The target is a MafI family immunity protein from a viral metagenome, possibly a single domain of it. The site in question combines several helical stretches with a loop rich in glycine and acidic residues.

Target sequence: MKVTNTDLLKNRYKYSIDILEQNIVENHLDEKILLATQKLTPEFCVKYILDLDIEGGGEESYIFDVCYILGFQKHITEKELMDLIST

The binder is an antibody Fv, which starts as: VH: EVQLVQSGAEVKKPGSSVKVSCKASGYSIRNDIISWVRQAPGQGLEWMGEIDVLFGDTYYAQKFQGRVTITADESTSTAYMELSSLRSEDTAVYYCARMDKWRPTAFDYWGQGTLVTVSS VL: NFMLTQPHSVSESPGKTVTISCTRSSGNVRYYSVQWYQQRPGSAPTTVIYRNTNRPSGVPDRFSGSIDSSSNSASLTISGLKTEDEADYYCQSYDSSSNAYVFGGGTKLTVL

This is the structural model for those sequences.
């Protein structure tokens, strides 16, 4: 099933993780749009979104820290993310 | 230039409600996260809650859950905060502040503040 | 309960450097970005640092931010201190356990 960023914006909480994984690379799904529109898993966030080093950088780098992800995905806990990072 | 202009000061009695407005000039708030932050006299800043204007989602600090309602009217570029069951400890300056929804890292614009005084 | 702890006050002479700390009570500072706001008397706060180290347009480069993972803290550093820097300074971060933004208690900077 083909899913685009426009589809994500029009259809909140619609797509399964499997569908999102099939499309994120091939259709260049935007991480901010995914976070704002879909219910993600900790595993998906760690694999495709999370950037662990936020000590500095420009306006565009390192935006996808733990705080950013948890602010959008309120069903995900810090422990769930940290447990995946430590493995 | 982005400006957030708030409604004027209010004097309220305990047990009543107050509704403060926050109007954006020079742009649409559609892509904003609008937060409300208060500051009691001589005290620090306290986050109350927010609205994602595009989707209408609201999130409130636990302390205010059940007493605060945050709304937005995209057509007038205005956000509102209503606080009910007022007490004297609710006397404070109330600020609206915005984040860019797509880069929600800082409150980059603040309203001028609205003094709400609760006294009998 | 989650807290951001700041010193109540700091003071320093014009031209010198001051550092204001902000310590998280839980959650690693490497994972929760810290913002800094300046508030002059009678005015709304303004952002001086976001995402630990970034300055908004118009903020002088004598304002800088940093984090220290070993003390779980962030710092605001103001070099070349000017009398106009006299203000209250607040750090802010996110608390995932309560899904809330939290401000530090504030630091009054006096320039003598």
């Amino acid at each position: 099933m083909k899913v685009t960023n426009t589809d994500l914006l029009k259809n909140r909480y619609k797509y399964s993780i499997d569908i999102l994984e099939q499309n994120i690379v091939e259709n260049h799904l935007d991480e901010k749009i995914l976070l704002a529109t879909q219910k993600l898993t900790p595993e998906f966030c760690v694999k495709y979104i999370l950037d662990l080093d936020i000590e500095g950088g420009g306006e565009e780098s390192y935006i996808f820290d733990v705080c950013y992800i948890l602010g959008f995905q309120k069903h995900i806990t810090e422990k769930e993310l940290m447990d995946l990072i430590s493995t | 230039e982005v400006q957030l202009v708030q409604s004027g000061a209010e004097v309220k009695k305990p047990g009543s409600s107050v509704k403060v407005s926050c109007k954006a000039s020079g742009y649409s708030i559609r892509n904003d996260i609008i937060s409300w932050v208060r500051q009691a006299p001589g005290q620090g800043l306290e986050w109350m809650g927010e609205i994602d204007v595009l989707f209408g989602d609201t999130y409130y600090a636990q302390k205010f859950q059940g007493r605060v309602t945050i709304t937005a009217d995209e057509s007038t570029s205005t956000a509102y905060m209503e606080l009910s069951s007022l007490r004297s400890e609710d006397t404070a300056v109330y600020y609206c502040a915005r984040m860019d929804k797509w880069r929600p890292t800082a409150f980059d614009y603040w309203g001028q503040g609205t003094l709400v005084t609760v006294s009998s | 309960n989650f807290m951001l702890t700041q010193p109540h006050s700091v003071s320093e002479s014009p031209g010198k450097t001051v550092t204001i700390s902000c310590t998280r009570s839980s959650g690693n500072v490497r994972y929760y970005s810290v913002q800094w706001y300046q508030q002059r008397p009678g005015s709304a706060p303004t952002t001086v640092i976001y995402r630990n180290t970034n300055r908004p347009s118009g903020v002088p480069d004598r304002f800088s931010g940093s984090i220290d993972s070993s003390s779980n803290s962030a710092s605001l550093t103001i070099s070349g201190l000017k009398t106009e820097d006299e203000a209250d300074y607040y750090c802010q971060s996110y608390d995932s356990s309560s899904n809330a933004y939290v401000f530090g208690g504030g630091t009054k900077l006096t320039v003598l």

All structures and affinity changes here are computed predictions, with no measurements behind them. Antibody residues are labelled heavy or light and numbered sequentially along each chain. Each round modifies the baseline, meaning the best design so far.

## Round 1: heavy p.Phe55Tyr + p.Asp57Tyr

In CDR-H2, heavy Phe55 rests against target Arg12 and Thr37, while heavy Asp57 forms a salt bridge with that arginine. With tyrosine at both positions, predicted affinity is much lower.

The antibody can no longer be placed reliably. Losing the charge pair is a plausible cause, though either replacement could be responsible.

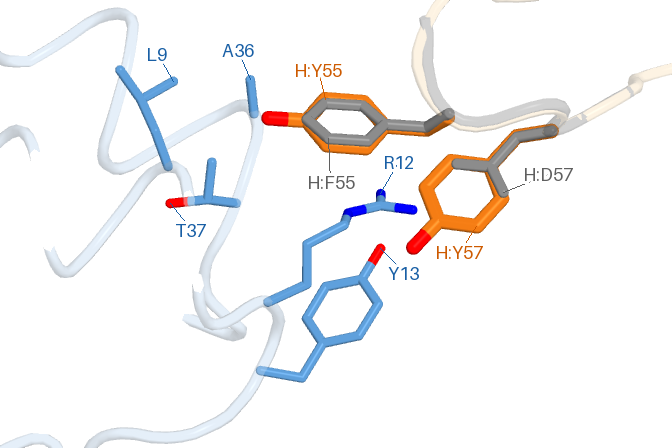
Heavy p.Phe55Tyr + p.Asp57Tyr overlaid on the earlier pose, with old side chains gray, new ones orange, and target residues including Arg12 and Thr37 blue. The close-ups each come from a single predicted structure, whose polar contacts are dashed; the discussion ignores those that don't recur across predictions.

## Round 2: heavy p.Pro104Arg

Heavy Pro104, in CDR-H3, lies against target Tyr68 and Phe72. Arginine gives much higher predicted affinity and enters the baseline.

It keeps both aromatic contacts, despite approaching the like-charged target Lys74. Heavy Arg103 shifts from target Ile63 to Glu60, and light Asn54 gains a hydrogen bond to the target Gly57 backbone. The benefit may combine arginine's fit against aromatic rings with a resettled loop.

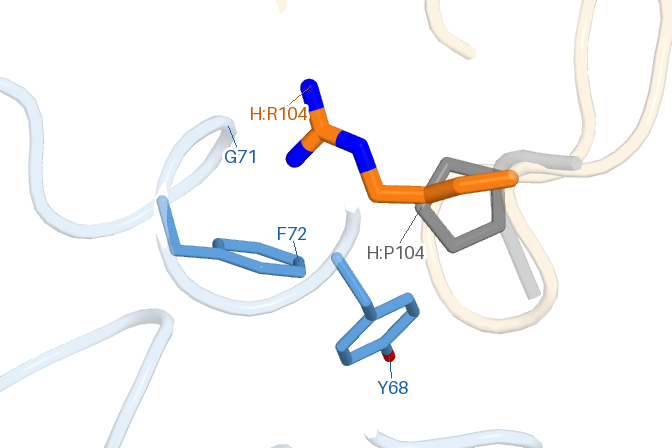
Heavy p.Pro104Arg beside target Tyr68, Gly71 and Phe72.

## Round 3: heavy p.Trp102Ile + light p.Tyr32Asn

Heavy Trp102 contacts target Lys32 and Ala36, and its backbone hydrogen-bonds to target Tyr68. Light Tyr32 meets target Cys67 and Leu70 and hydrogen-bonds to target Glu78. Predicted affinity falls sharply when both are replaced.

No dependable binding arrangement emerges. The smaller side chains probably cannot cover the same surface, but their separate effects are unknown.

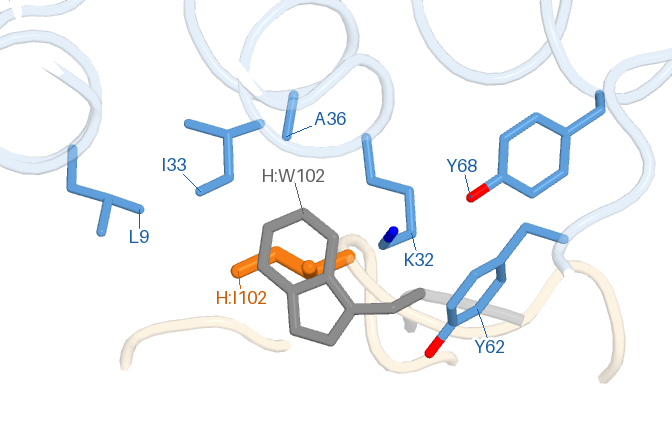
Heavy p.Trp102Ile near target Lys32, Ile33, Ala36 and Tyr68.

## Round 4: heavy p.Leu54Phe + p.Lys101Phe

Heavy Leu54 has no consistent partner, and heavy Lys101 only grazes target Ala36 and Phe72. Two phenylalanines bring higher predicted affinity, and both carry forward.

Heavy Phe101 now sits firmly against those two target residues, and heavy Trp102 picks up target Ile33. Heavy Phe54 still lacks a steady contact. Better nonpolar packing at heavy 101 is the likelier explanation, although it is never tested alone.

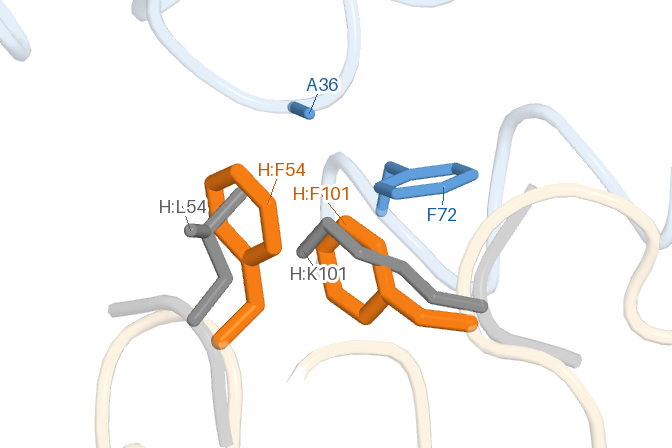
Heavy p.Leu54Phe + p.Lys101Phe with target Ala36 and Phe72.

## Round 5: heavy p.Arg104Gly + light p.Arg51Tyr

In this baseline, heavy Arg104 contacts target Tyr68 and Phe72 and hydrogen-bonds to the target Gly71 backbone. Light Arg51, in CDR-L2, brushes target Ser61, Tyr62 and Ile63. The variant has far lower predicted affinity.

Its placement is uncertain. Glycine removes the side chain that meets the rings and may also loosen the loop.

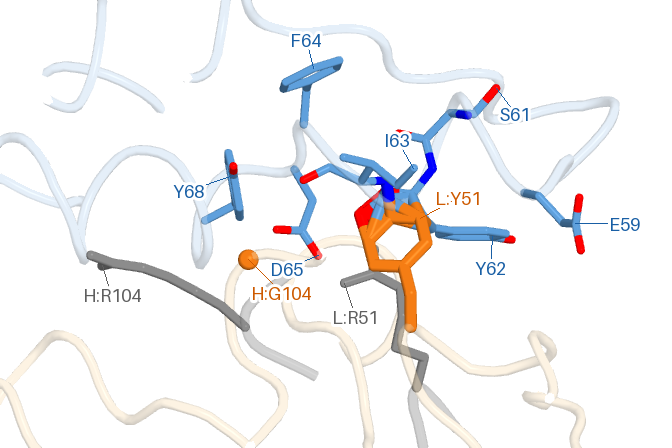
Heavy p.Arg104Gly + light p.Arg51Tyr with target Ser61, Tyr62, Ile63 and Tyr68.

## Round 6: heavy p.Arg104Val + light p.Arg51Glu

The same arginines, one on the target's aromatic pair and one beside its loop, become valine and glutamate. Again, predicted affinity is much lower.

The modelled complex is too uncertain to show contacts. Valine may lack the necessary reach, and glutamate may be repelled by the acidic loop.

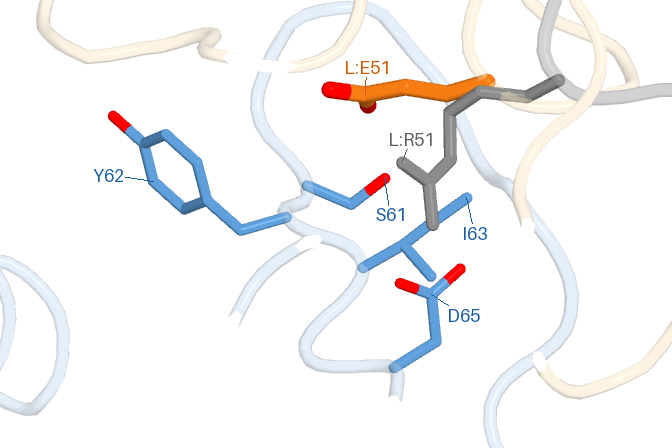
Light p.Arg51Glu near target Ser61, Tyr62, Ile63 and Asp65.

## Round 7: heavy p.Arg104Lys + light p.Arg51Asn

Lysine now takes the place against target Tyr68, Gly71 and Phe72, and asparagine the place by the loop. The result is a large drop in predicted affinity.

Light Asn51 touches target Gly57 and hydrogen-bonds to the target Gly58 backbone. However, heavy Lys104 retains only target Phe72, and heavy Phe55 loses target Ala36. The heavy chain's losses appear to outweigh the new loop contacts.

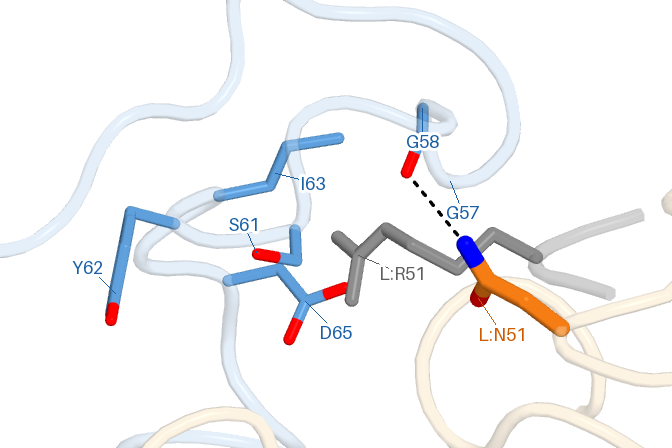
Light p.Arg51Asn beside target Gly57, Gly58 and Ser61.

## Round 8: heavy p.Arg104Lys

This time the arginine on target Tyr68, Gly71 and Phe72 is the only residue replaced. Predicted affinity is lower.

Lysine keeps all those contacts, although heavy Arg103 loses a hydrogen bond to target Tyr62. Positive charge alone seems insufficient: arginine's flat guanidinium group may suit the rings better and help position its neighbour.

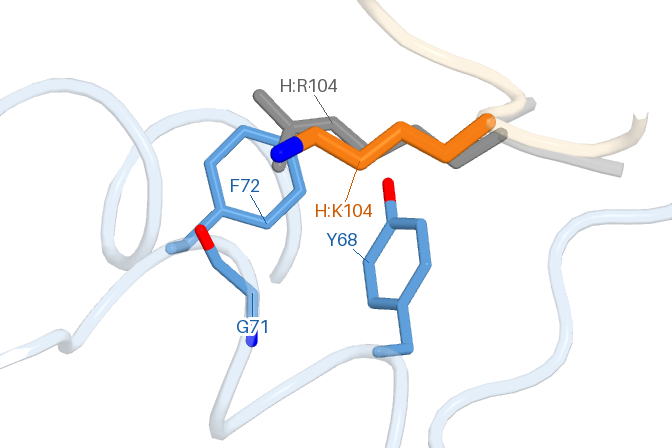
Heavy p.Arg104Lys with target Tyr68, Gly71 and Phe72.

## Round 9: heavy p.Arg104Lys + light p.Tyr31Thr

The same lysine is paired with a CDR-L1 replacement. Light Tyr31 lies against target Leu52, Val66 and Met82 and shares a backbone hydrogen bond with target Cys67. Predicted affinity ends up far below the baseline's.

No reliable pose is found. Since lysine alone costs less, threonine probably adds damage by leaving this hydrophobic patch uncovered.

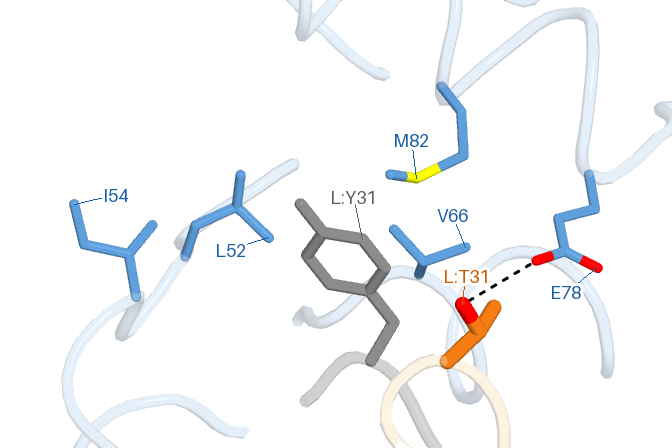
Light p.Tyr31Thr near target Leu52, Val66 and Met82.

## Round 10: heavy p.Asp52Glu + light p.Ser33His

Neither heavy Asp52 nor light Ser33 touches the target consistently. With the larger residues, predicted affinity is higher, and both join the baseline.

Light His33 leans on target Asp65 and hydrogen-bonds to it, while heavy Glu52 just reaches target Lys74. The histidine looks like the main contributor, but charge attraction from the glutamate could also help.

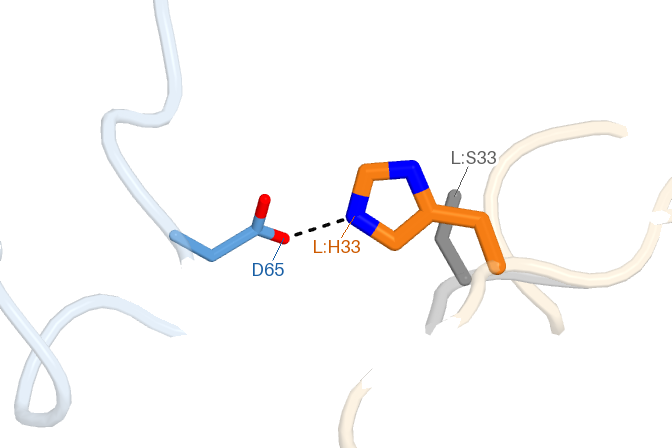
Light p.Ser33His beside target Asp65.

## Round 11: heavy p.Asp57Thr + light p.Ser96Met

Heavy Asp57 pairs with target Arg12, and light Ser96, in CDR-L3, touches target Leu70. Replacing them lowers predicted affinity.

Heavy Thr57 offers a hydrogen bond in place of the salt bridge. Light Met96 merely skims target Leu70 and nearby residues, while light Tyr32 loses target Cys67 and its hydrogen bond to target Glu78. New contacts from light Tyr31 and His33 apparently cannot offset the weakened polar interactions.

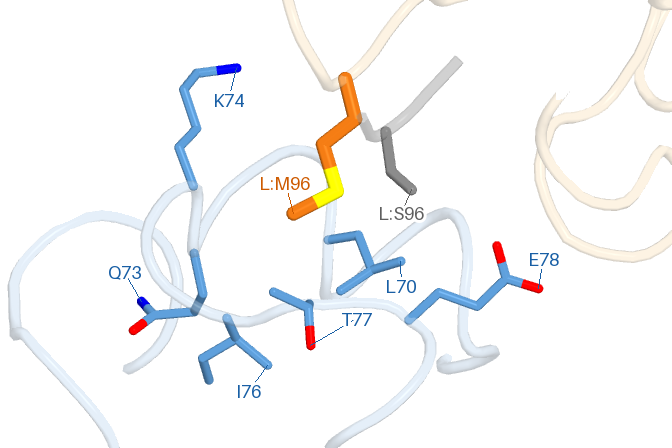
Light p.Ser96Met near target Leu70, Gln73, Lys74 and Glu78.

## Round 12: heavy p.Arg103Val + p.Arg104Phe

Heavy Arg103 hydrogen-bonds to the backbone of target Glu59 and Glu60 and lies against target Tyr62. Heavy Arg104 holds its place on the aromatic pair. Two hydrophobic replacements leave predicted affinity much lower.

Heavy Phe104 still meets the rings but cannot hydrogen-bond to target Gly71. Heavy Val103 loses the loop bonds, and light Tyr50 loses target Gly58. Nonpolar packing seems a poor substitute for these hydrogen-bond donors.

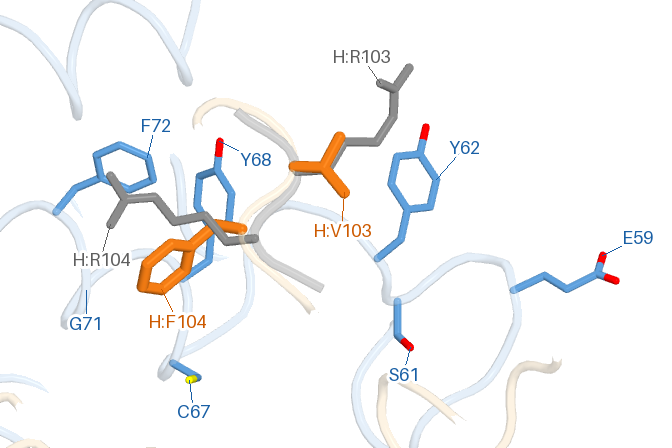
Heavy p.Arg103Val + p.Arg104Phe with target Glu59, Tyr62, Tyr68 and Phe72.

## Round 13: heavy p.Phe54Ile + light p.Tyr32Lys

Heavy Phe54 by now touches target Leu9, while light Tyr32 engages target Cys67, Leu70 and Glu78. Predicted affinity is essentially unchanged, so the baseline stays.

Heavy Ile54 makes no steady contact, and light Tyr31 loses its backbone bond to target Cys67. Light Lys32, however, forms a salt bridge with target Glu78, which may compensate.

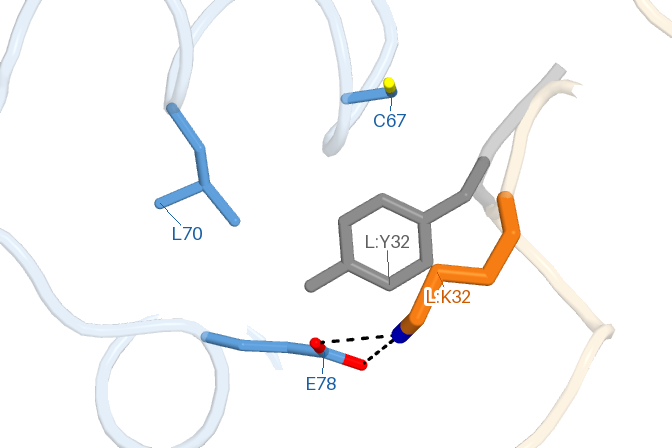
Light p.Tyr32Lys beside target Cys67, Leu70 and Glu78.

## Round 14: heavy p.Asp108Glu + light p.Arg51Leu

Heavy Asp108 sits near the like-charged target Glu59. Light Arg51 now contacts target Ile63 and hydrogen-bonds to the backbone of target Gly58 and Ser61. Predicted affinity holds about level, and neither replacement is kept.

Light Leu51 retains only target Ile63, and heavy Glu108 has no regular partner. Reduced repulsion may balance the lost bonds, or neither may matter much.

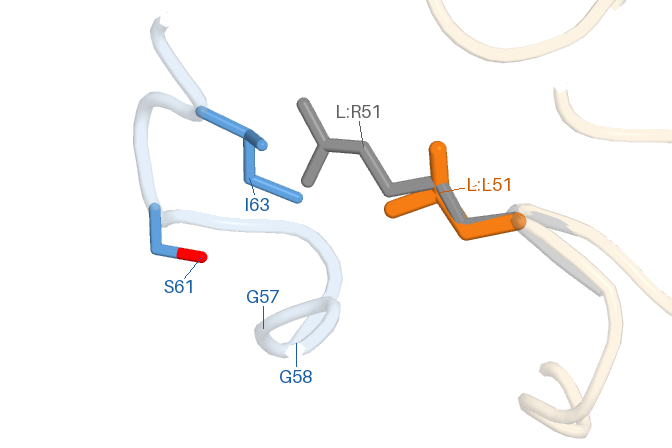
Light p.Arg51Leu near target Gly58, Ser61 and Ile63.

## Round 15: light p.Ser96Gly

Glycine removes the small side chain at light 96, which touches target Leu70. There is no appreciable change in predicted affinity, and serine remains.

The contact disappears, suggesting that it contributes little.

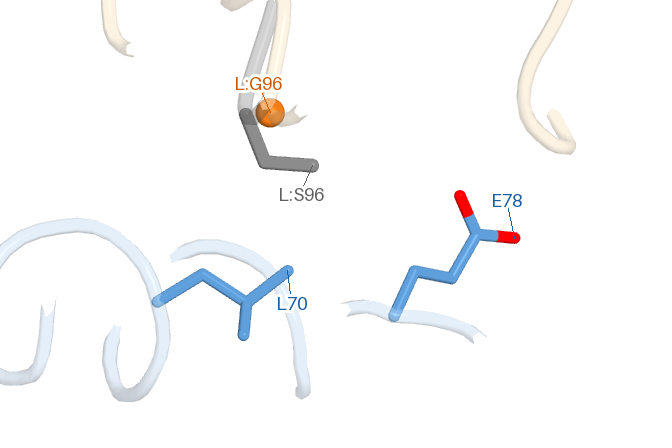
Light p.Ser96Gly with target Leu70 and Glu78.

## What this target wants

The best design comes from round 10, with predicted affinity much higher than at the start. It carries heavy p.Asp52Glu + p.Leu54Phe + p.Lys101Phe + p.Pro104Arg and light p.Ser33His.

Final sequence: VH: EVQLVQSGAEVKKPGSSVKVSCKASGYSIRNDIISWVRQAPGQGLEWMGEIEVFFGDTYYAQKFQGRVTITADESTSTAYMELSSLRSEDTAVYYCARMDFWRRTAFDYWGQGTLVTVSS VL: NFMLTQPHSVSESPGKTVTISCTRSSGNVRYYHVQWYQQRPGSAPTTVIYRNTNRPSGVPDRFSGSIDSSSNSASLTISGLKTEDEADYYCQSYDSSSNAYVFGGGTKLTVL

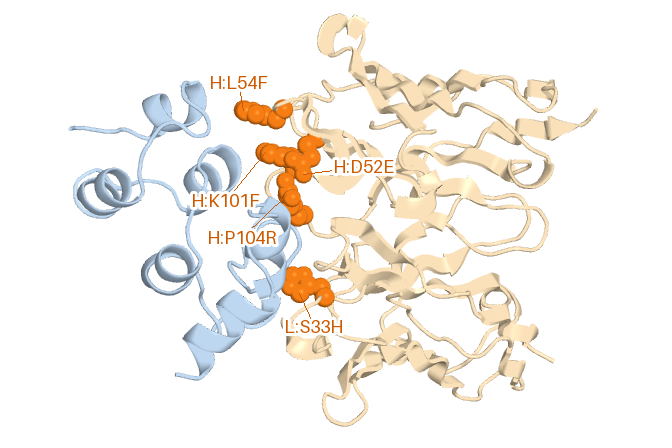
The final complex, with the target pale blue, the antibody pale orange, and side chains that differ from the start as orange spheres.

The predictions favor a CDR-H3 that combines aromatics with arginines. Heavy Phe101 and Trp102 cover the helical surface around target Ala36, heavy Arg103 bonds to the acidic loop's backbone, and heavy Arg104 lies on target Tyr68 and Phe72. That last preference is the best supported, since even lysine falls short. The others rest on paired replacements.

Around this core, the models favor an aromatic light Tyr31 on the target's hydrophobic patch, plus partners for its charges: heavy Asp57 for target Arg12, light His33 for target Asp65, and tyrosine or perhaps lysine at light 32 for target Glu78.

Heavy 54 and 108 and light 51 and 96 each tolerate at least one alternative. The predictions argue against shrinking the central aromatics, trading the CDR-H3 arginines for small or hydrophobic residues, or giving up the salt bridge to target Arg12.